Q: The target is a RidA family protein from Actinomadura, and the sequence may be only one domain of it. The binder is a minibinder of 89 residues. Here are both chains.
Target: MTEKITRINPEGLHETPGYHHITVVEAGRTAHLAGQCPVGLDGEVVGVGDLDAQIDQVVVNSMAALRAVEAGPEDVVRSVIYVASGDQKVLGHAWARLADSPLAEAFTTASTLLGVAQLGFSDQLIEIDLTAAL
Starting binder: QSIQDIVDQAAALYAQDKKYKYLKKAADFLQRYDNSTDPAERHRALLYAVSLIQFYRKDTNPEVRALLKKMDAFLNSHPDDYAEVKKQN

A model of the two together, with the target as the first chain:
């Protein structure tokens, strides 16, 4: 009766918009995904100037990466979302769109949402780091 | 191929075994696609459904394989939209 993953919102910390303050993982194998970018198989950014299209592509790429190690979004124990924007409304939009995606459970774990000035690929507007317990 | 039949079969598989969670979600996204008149939402729903289906392409359960054939028939009945989302998967 041992939980591989335990998610905790302890008393004394603020209510969250869906993530958990603490995620505890039993000892085992860990998959560290590279930051998932909105890049297609041809190596090009999908949806230039279109944040929604880029979010959707990062979701698809993240699902493919998780699938490759026989994991799903429910196995994610840490997520970091980088949005190339200084506008908090844009960050909130990205969060909401991710919550309405097949990747949504990845953001119920220990999660961080950041606005950043630039990302690594030209015209890239979003990147997501995921760590999964196997 | 009826979308309701696909949704019902996916739900039945999930009720038997939780490992079919993403197959159920794929069926639900196919239903969202079928029910929507907004081109952007149709594209998004179909993209997600196709992505989720990939989790089960190697599953050997005959009931899963039968359902995947129905899902593929539905997708092939929308060939232009299916071709677009395949570029992204």
């Amino acid at each position: 009766m041992t939980e591989k993953i335990t998610r905790i919102n302890p008393e004394g910390l603020h209510e969250t918009p869906g993530y958990h303050h603490i995620t505890v993982v039993e000892a085992g194998r860990t998959a560290h995904l590279a930051g998932q970018c909105p890049v297609g198989l041809d190596g090009e950014v999908v949806g230039v100037g279109d944040l929604d299209a880029q979010i959707d592509q990062v979701v698809v790429n993240s699902m493919a990466a998780l699938r490759a190690v026989e994991a799903g979004p429910e196995d994610v124990v840490r997520s970091v979302i980088y949005v190339a924007s200084g506008d908090q409304k844009v960050l909130g939009h990205a969060w909401a769109r991710l919550a309405d995606s097949p990747l949504a459970e990845a953001f119920t774990t220990a999660s961080t949402l950041l606005g950043v000035a630039q990302l690594g690929f030209s015209d890239q507007l979003i990147e997501i780091d995921l760590t999964a317990a196997l | 191929q009826s979308i309701q039949d696909i949704v019902d079969q996916a739900a039945a598989l999930y009720a038997q075994d939780k490992k079919y969670k993403y197959l159920k979600k794929a069926a639900d996204f196919l239903q969202r696609y079928d029910n929507s008149t907004d081109p952007a939402e149709r594209h998004r729903a179909l993209l997600y459904a196709v992505s989720l289906i990939q989790f089960y392409r190697k599953d050997t359960n005959p009931e899963v394989r039968a359902l995947l054939k129905k899902m593929d028939a539905f997708l092939n009945s929308h060939p232009d939209d299916y071709a677009e989302v395949k570029k992204q998967n």
What kind of site does the binder face?

A: A mixed one. On the target's helices it meets acids (D56, E74, E105), bases (R67, R97) and nonpolar residues (V59, V60, M63, P73), along with Q57. Target loops add V46, A71, D100, S101 and P102. Everything said here about structure or binding comes from a prediction model, and nothing has been measured at the bench.

Q: And how does the starting binder sit on it?

A: Mostly through helices 2 and 3. On helix 2, binder K21 pairs with target E74 and E105, R32 pairs with D100, Y22 lies against G72 and P73 and hydrogen-bonds E74, and F29 touches P102. On helix 3, binder R44 forms salt bridges with target D56 and D100, while L47, Y48, L52, Q54 and F55 cover the nonpolar patches and R67. On helix 5, Q88 hydrogen-bonds target Q57.

Q: Start with Y48F, in the middle of binder helix 3. What does removing that hydroxyl do?

A: Y48F is expected to enhance affinity, so it is carried forward. Y48 hydrogen-bonds target D56 and lies against D56, V59, S101 and P102. F48 gives up the hydrogen bond, keeps those neighbors and adds V60. A likely reason is that a fully nonpolar ring suits the valines and proline better than one carrying a polar group.

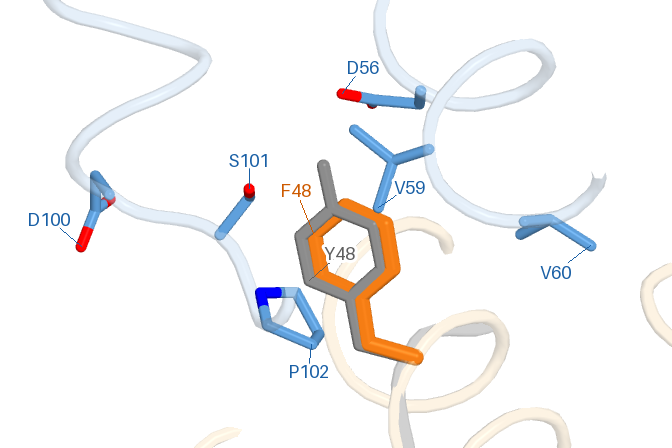
Close-up of Y48F, with the old side chain in gray, the new one in orange, and target residues D56, V59, V60, D100, S101 and P102 in blue. Throughout, dashed lines are the polar contacts of just the one model drawn; the text goes by what most predictions agree on, which may be fewer bonds.

Q: Next is R44I, also on helix 3, swapping a charged side chain for a branched nonpolar one. How does it fare?

A: Computed binding goes down, and R44 stays. The arginine pairs with target D56 and D100 and hydrogen-bonds the backbone of R97 and D100, despite sitting near the like charge of R97. I44 only grazes D56 and R97. Binder K21 also loses its bond to E74, and R32 its bond to D100. Isoleucine has no charge to offer two acids, which probably accounts for the drop.

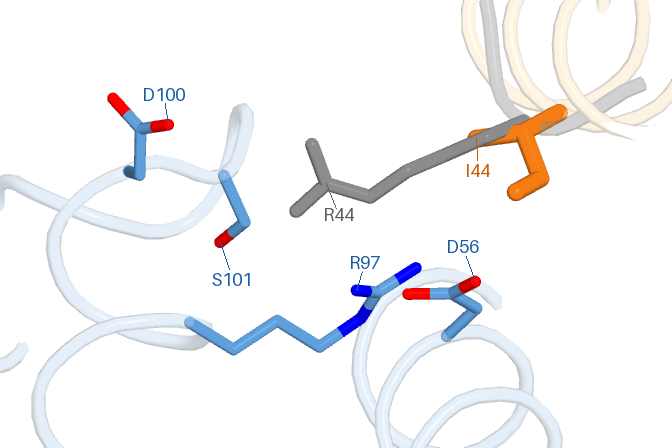
Close-up of R44I with target residues D56, R97, D100 and S101.

Q: F55W enlarges an aromatic residue near the end of helix 3. Does the extra size matter?

A: It is predicted to be tolerated, with affinity about level, so the best design so far keeps F55. Both rings rest on target M63 and R67. Around them, binder Y22 and S51 pick up M63 and V60, while Y22 drops G72 and Q54 drops R67. The likely reading is that either aromatic ring can fill this place.

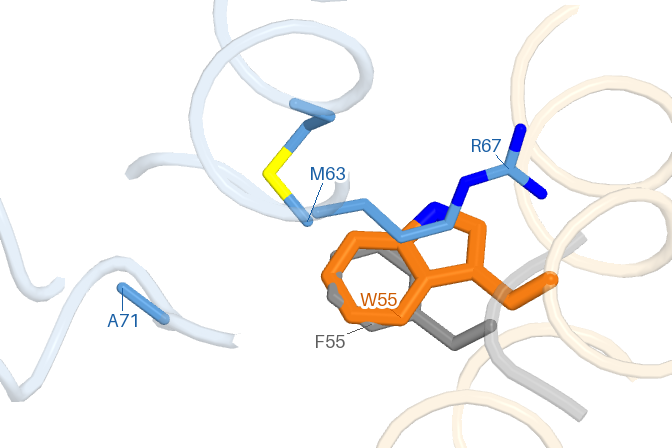
Close-up of F55W with target residues M63, R67 and A71.

Q: Now two edits together: F48V on helix 3 and Q88N on helix 5. What happens?

A: The pair is predicted to be badly damaging and is dropped. F48 covers target D56, V59, V60, S101 and P102, whereas V48 reaches only P102. At position 88, the backbone hydrogen bond to target Q57 survives, but the side chain's own hydrogen bond gives way to simple contact. Valine's small size plausibly leaves much of the patch uncovered, though the two edits are not separated here.

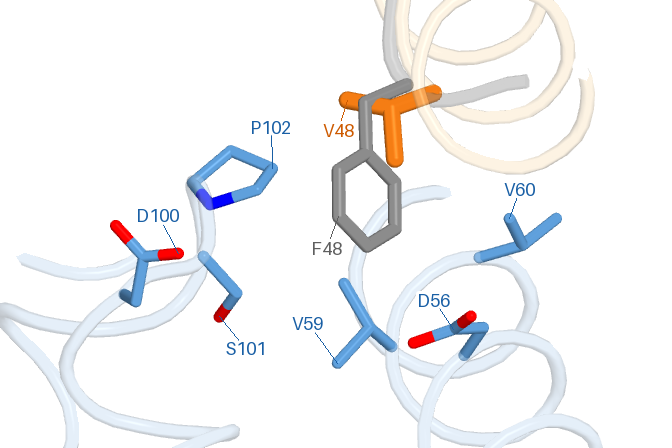
Close-up of F48V with target residues D56, V59, V60, D100, S101 and P102.

Q: Another pair: R44L on helix 3 with Q88F on helix 5. What is the prediction?

A: Predicted binding is weaker, and neither edit is kept. L44 still lies against target D56 but has none of the arginine's salt bridges or hydrogen bonds. F88 keeps its backbone hydrogen bond to Q57 and gains contact with V46. Binder Y22 gains a hydrogen bond to E105, while K21 and R32 lose their bonds to E74 and D100. The missing charge at 44 is a likely contributor, but the share of each edit is unknown.

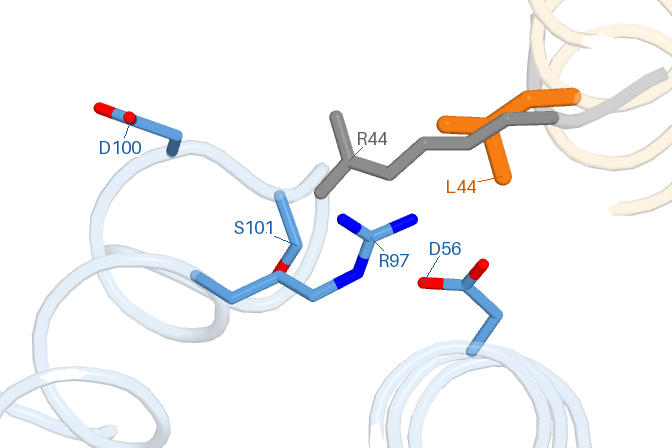
Close-up of R44L with target residues D56, R97, D100 and S101.

Q: Moving to helix 2, K21Y and F29L are made together. How do they do?

A: Together they are expected to reduce affinity, so both are left out. K21 has salt bridges to target E74 and E105; Y21 just brushes E105. F29 touches P102, and L29 has no lasting contact with the target. Binder R32 also loses its bond to D100, although Y22 gains a hydrogen bond to E105. Losing a positive charge beside two acids probably hurts, but the edits cannot be weighed separately.

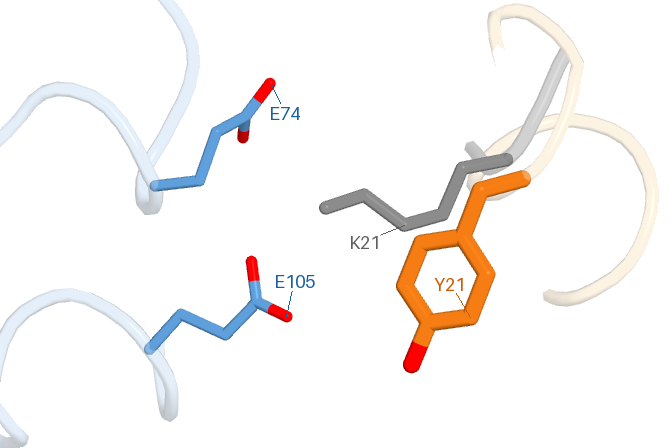
Close-up of K21Y with target residues E74 and E105.

Q: Back to position 48, with F48H. Can a more polar ring stand in for phenylalanine?

A: Computed binding hardly moves, and F48 is retained. H48 still meets target D56, V59 and P102 but gives up V60 and S101. Perhaps being aromatic makes up for the lost contacts, though the contact list alone does not show why the result is level.

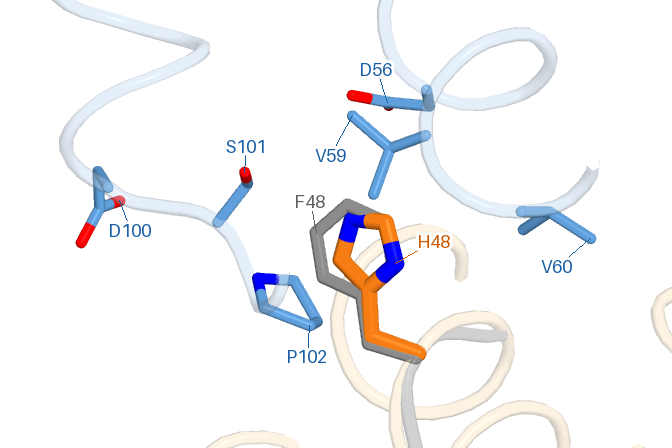
Close-up of F48H with target residues D56, V59, V60, D100, S101 and P102.

Q: And F48M, which is nonpolar and flexible rather than a ring?

A: Predicted binding is weaker, so the phenylalanine stays. M48 touches the same three target residues as histidine does, D56, V59 and P102. One further change is that binder R44 loses its hydrogen bond to the backbone of D100. The lack of an aromatic ring may be what separates methionine from histidine here.

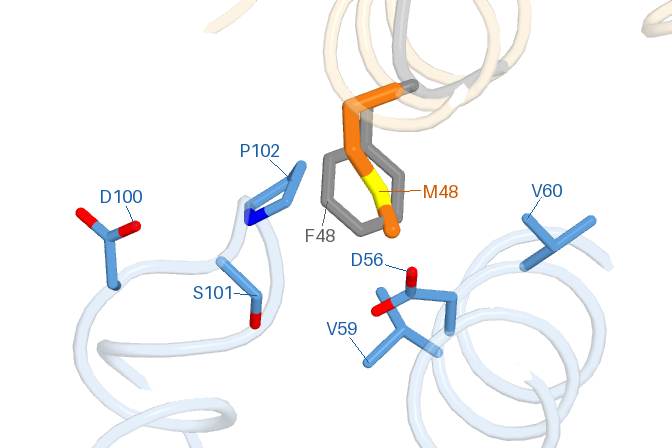
Close-up of F48M with target residues D56, V59, V60, D100, S101 and P102.

Q: Helix 2 again, with Y22M and F29W in one design. What comes of it?

A: The pair is predicted to be advantageous and becomes part of the best design so far. M22 has only light contact with target M63, G72 and P73, and the tyrosine's hydrogen bond to E74 is gone. W29 reaches D100 and S101 as well as P102. Elsewhere, binder K25 gains a salt bridge with E105 and L52 gains M63. The larger aromatic surface at 29 is a plausible source of the benefit, but nothing here isolates it from Y22M.

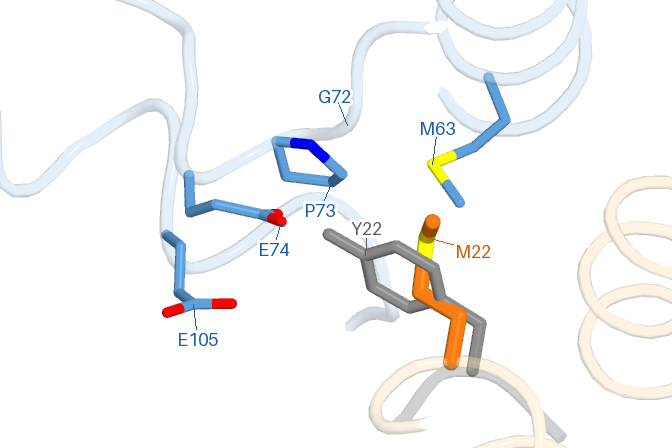
Close-up of Y22M with target residues M63, G72, P73, E74 and E105.

Q: What about K86L, on helix 5?

A: It is predicted to be tolerated, with no real change, and K86 remains. Neither side chain has a steady contact with the target, so the position probably lies outside the working interface.

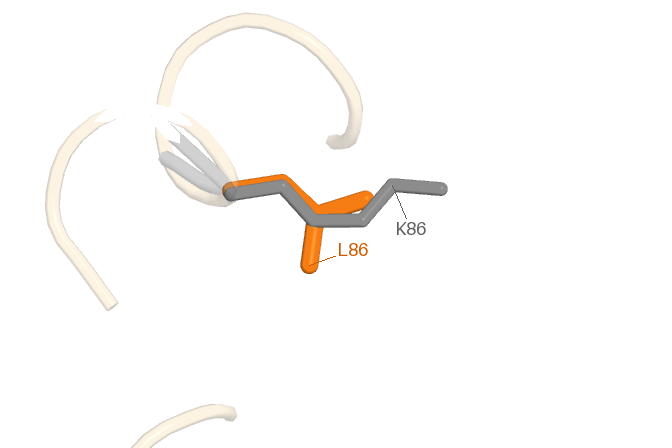
Close-up of K86L, where no target residue is close enough to be drawn.

Q: S51A trims a small polar residue on helix 3. Any effect?

A: Expected affinity stays about where it was, and S51 is kept. The serine lightly touches target V60 and M63; the alanine lightly touches V60 and R67. Both are small with little contact, which fits the flat result.

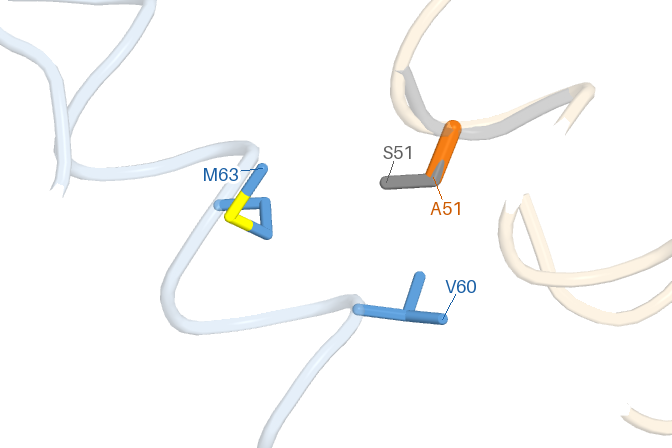
Close-up of S51A with target residues V60 and M63.

Q: Three edits now: M22R on helix 2, with F48Y and F55D on helix 3. Do they help?

A: They are expected to reduce affinity as a group, and the best design so far is unchanged. On paper they add polar bonds: R22 pairs with target E74, Y48 hydrogen-bonds D56, and D55 pairs with R67. But D55 loses the phenylalanine's contact with M63. That trade of nonpolar for charged surface may cost more than it returns, though the three effects are entangled.

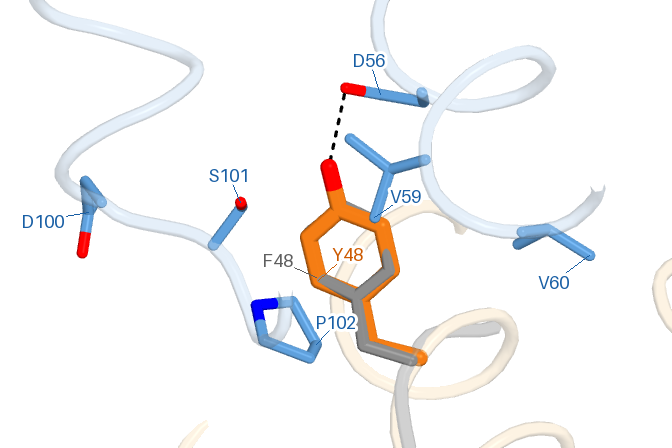
Close-up of F48Y with target residues D56, V59, V60, D100, S101 and P102.

Q: R44Q keeps a polar side chain at 44 but removes the charge. Is polarity enough?

A: Apparently not: computed binding goes down, and R44 stays in place. Q44 only skims target D56 and R97, with no salt bridge or hydrogen bond. Binder W29 also loses its contact with D100. As this is a single edit, it suggests that the positive charge matters here, beyond polarity alone.

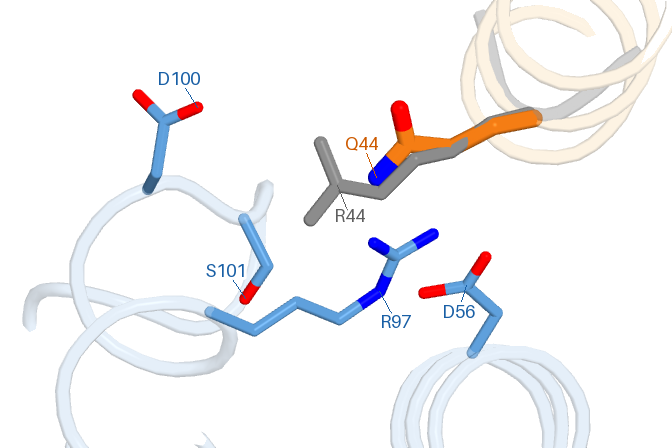
Close-up of R44Q with target residues D56, R97, D100 and S101.

Q: Consider R32H on helix 2 together with R44A and F48L on helix 3.

A: Predicted binding is much weaker, and all three are rejected. H32 loses the salt bridge with target D100 and has no lasting contact. A44 merely grazes D56 and R97, and L48 keeps only P102. Binder K25 loses E105, and W29 loses D100 and S101. Removing both arginines' salt bridges to acids likely contributes, but the damage cannot be divided among the edits.

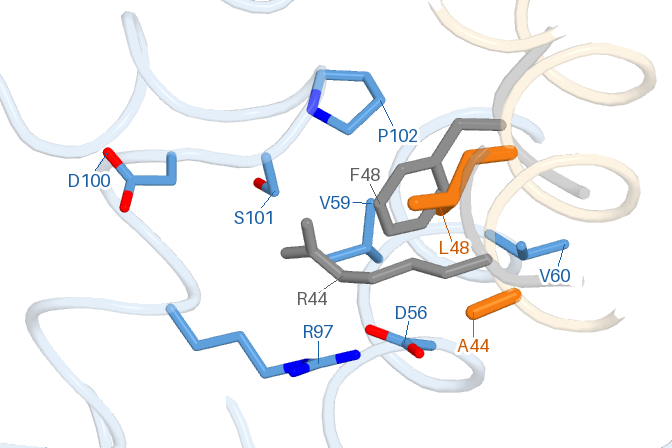
Close-up of F48L and R44A with target residues D56, V59, V60, R97, D100, S101 and P102.

Q: Another trio: F48Y and L52I on helix 3, and N89D at the C-terminal end.

A: The combination is predicted to be damaging and is not adopted. Y48 regains its hydrogen bond to target D56 and keeps the other contacts of F48. I52 holds P102 but loses M63, and D89 has only slight contact with V60. Binder M22 gains P73, yet K25 loses its salt bridge with E105. That lost charge pairing may matter, but no single edit can be blamed.

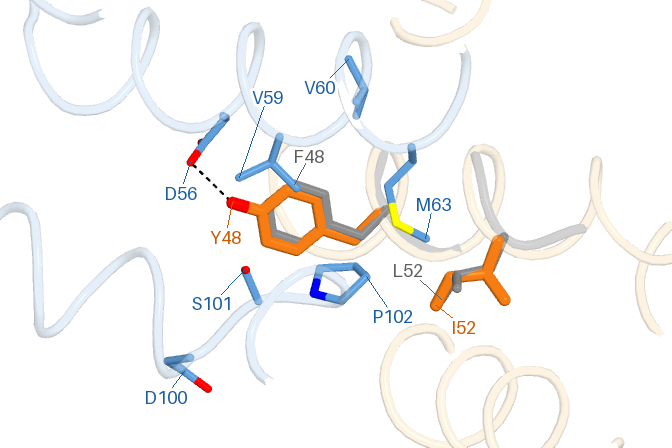
Close-up of F48Y and L52I with target residues D56, V59, V60, M63, D100, S101 and P102.

Q: Next, Q31E on helix 2, L52A on helix 3 and N89Q at the C-terminal end, all at once.

A: This set is expected to enhance affinity and is carried forward whole. E31, like Q31, has no steady contact with the target. A52 gives up P102 and only lightly meets M63, and Q89 just touches V60. Meanwhile binder M22 settles against M63 and P73, and K25 hydrogen-bonds the backbone of P102. The smaller side chain at 52 may give its neighbors room, but the three edits are not told apart.

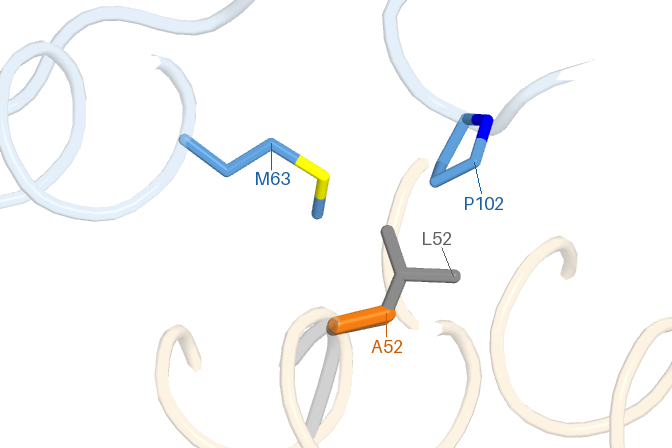
Close-up of L52A with target residues M63 and P102.

Q: Last, W29N on helix 2, replacing a large aromatic with a small polar residue.

A: Predicted binding is weaker, so W29 stays. The tryptophan covers target D100, S101 and P102, while N29 only grazes P102. Asparagine is probably too small and too polar to replace that surface.

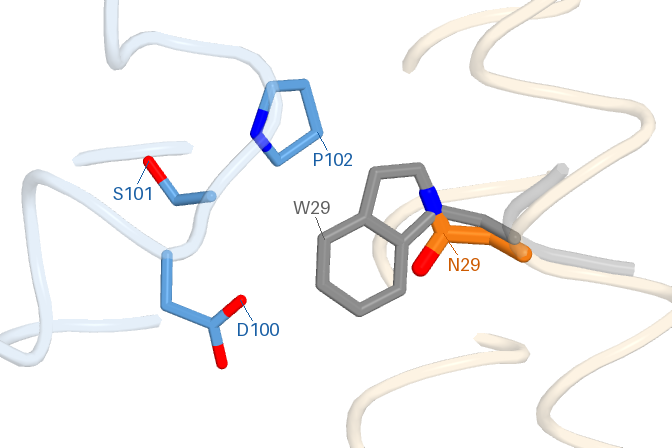
Close-up of W29N with target residues D100, S101 and P102.

Q: Which design is best overall, then?

A: The one carrying Y48F, then Y22M with F29W, then Q31E, L52A and N89Q. Its predicted affinity is far above that of the starting binder, and its modelled interface is confident.
Final binder: QSIQDIVDQAAALYAQDKKYKMLKKAADWLERYDNSTDPAERHRALLFAVSAIQFYRKDTNPEVRALLKKMDAFLNSHPDDYAEVKKQQ

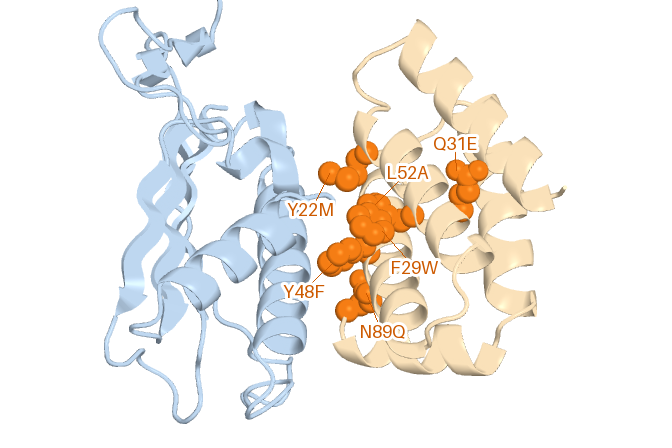
The whole final complex, with the target in pale blue, the binder in pale orange, and the side chains that differ from the start as orange spheres.

Q: What does this target want from a binder?

A: The predictions favor a positive charge at binder 44, facing target D56 and D100. Isoleucine and glutamine each lower computed binding there on their own, and leucine and alanine appear only in weaker combinations. Basic residues at 21, 25 and 32 also suit the target's acids E105 and D100, though no edit tests any of them alone.

At 48 the predictions favor an aromatic ring against V59, V60 and P102. Phenylalanine is predicted to beat tyrosine, histidine is about level, and methionine is weaker; valine and leucine fall in much weaker combinations. The extra hydrogen bond from tyrosine to D56 does not appear to pay.

At 29 a broad aromatic looks useful: asparagine is worse than tryptophan, while tryptophan's gain over phenylalanine came alongside Y22M. At 55, phenylalanine and tryptophan serve equally over M63 and R67, and aspartate is doubtful, having been tried only within a weaker trio. At 52, alanine sits in a favorable set and isoleucine in an unfavorable one, so a small residue is a hint, not a rule. Positions 51 and 86 tolerate the changes tried.

What to avoid, then, is uncharged side chains at 44, small or flexible nonpolar ones at 48, and a small polar one at 29.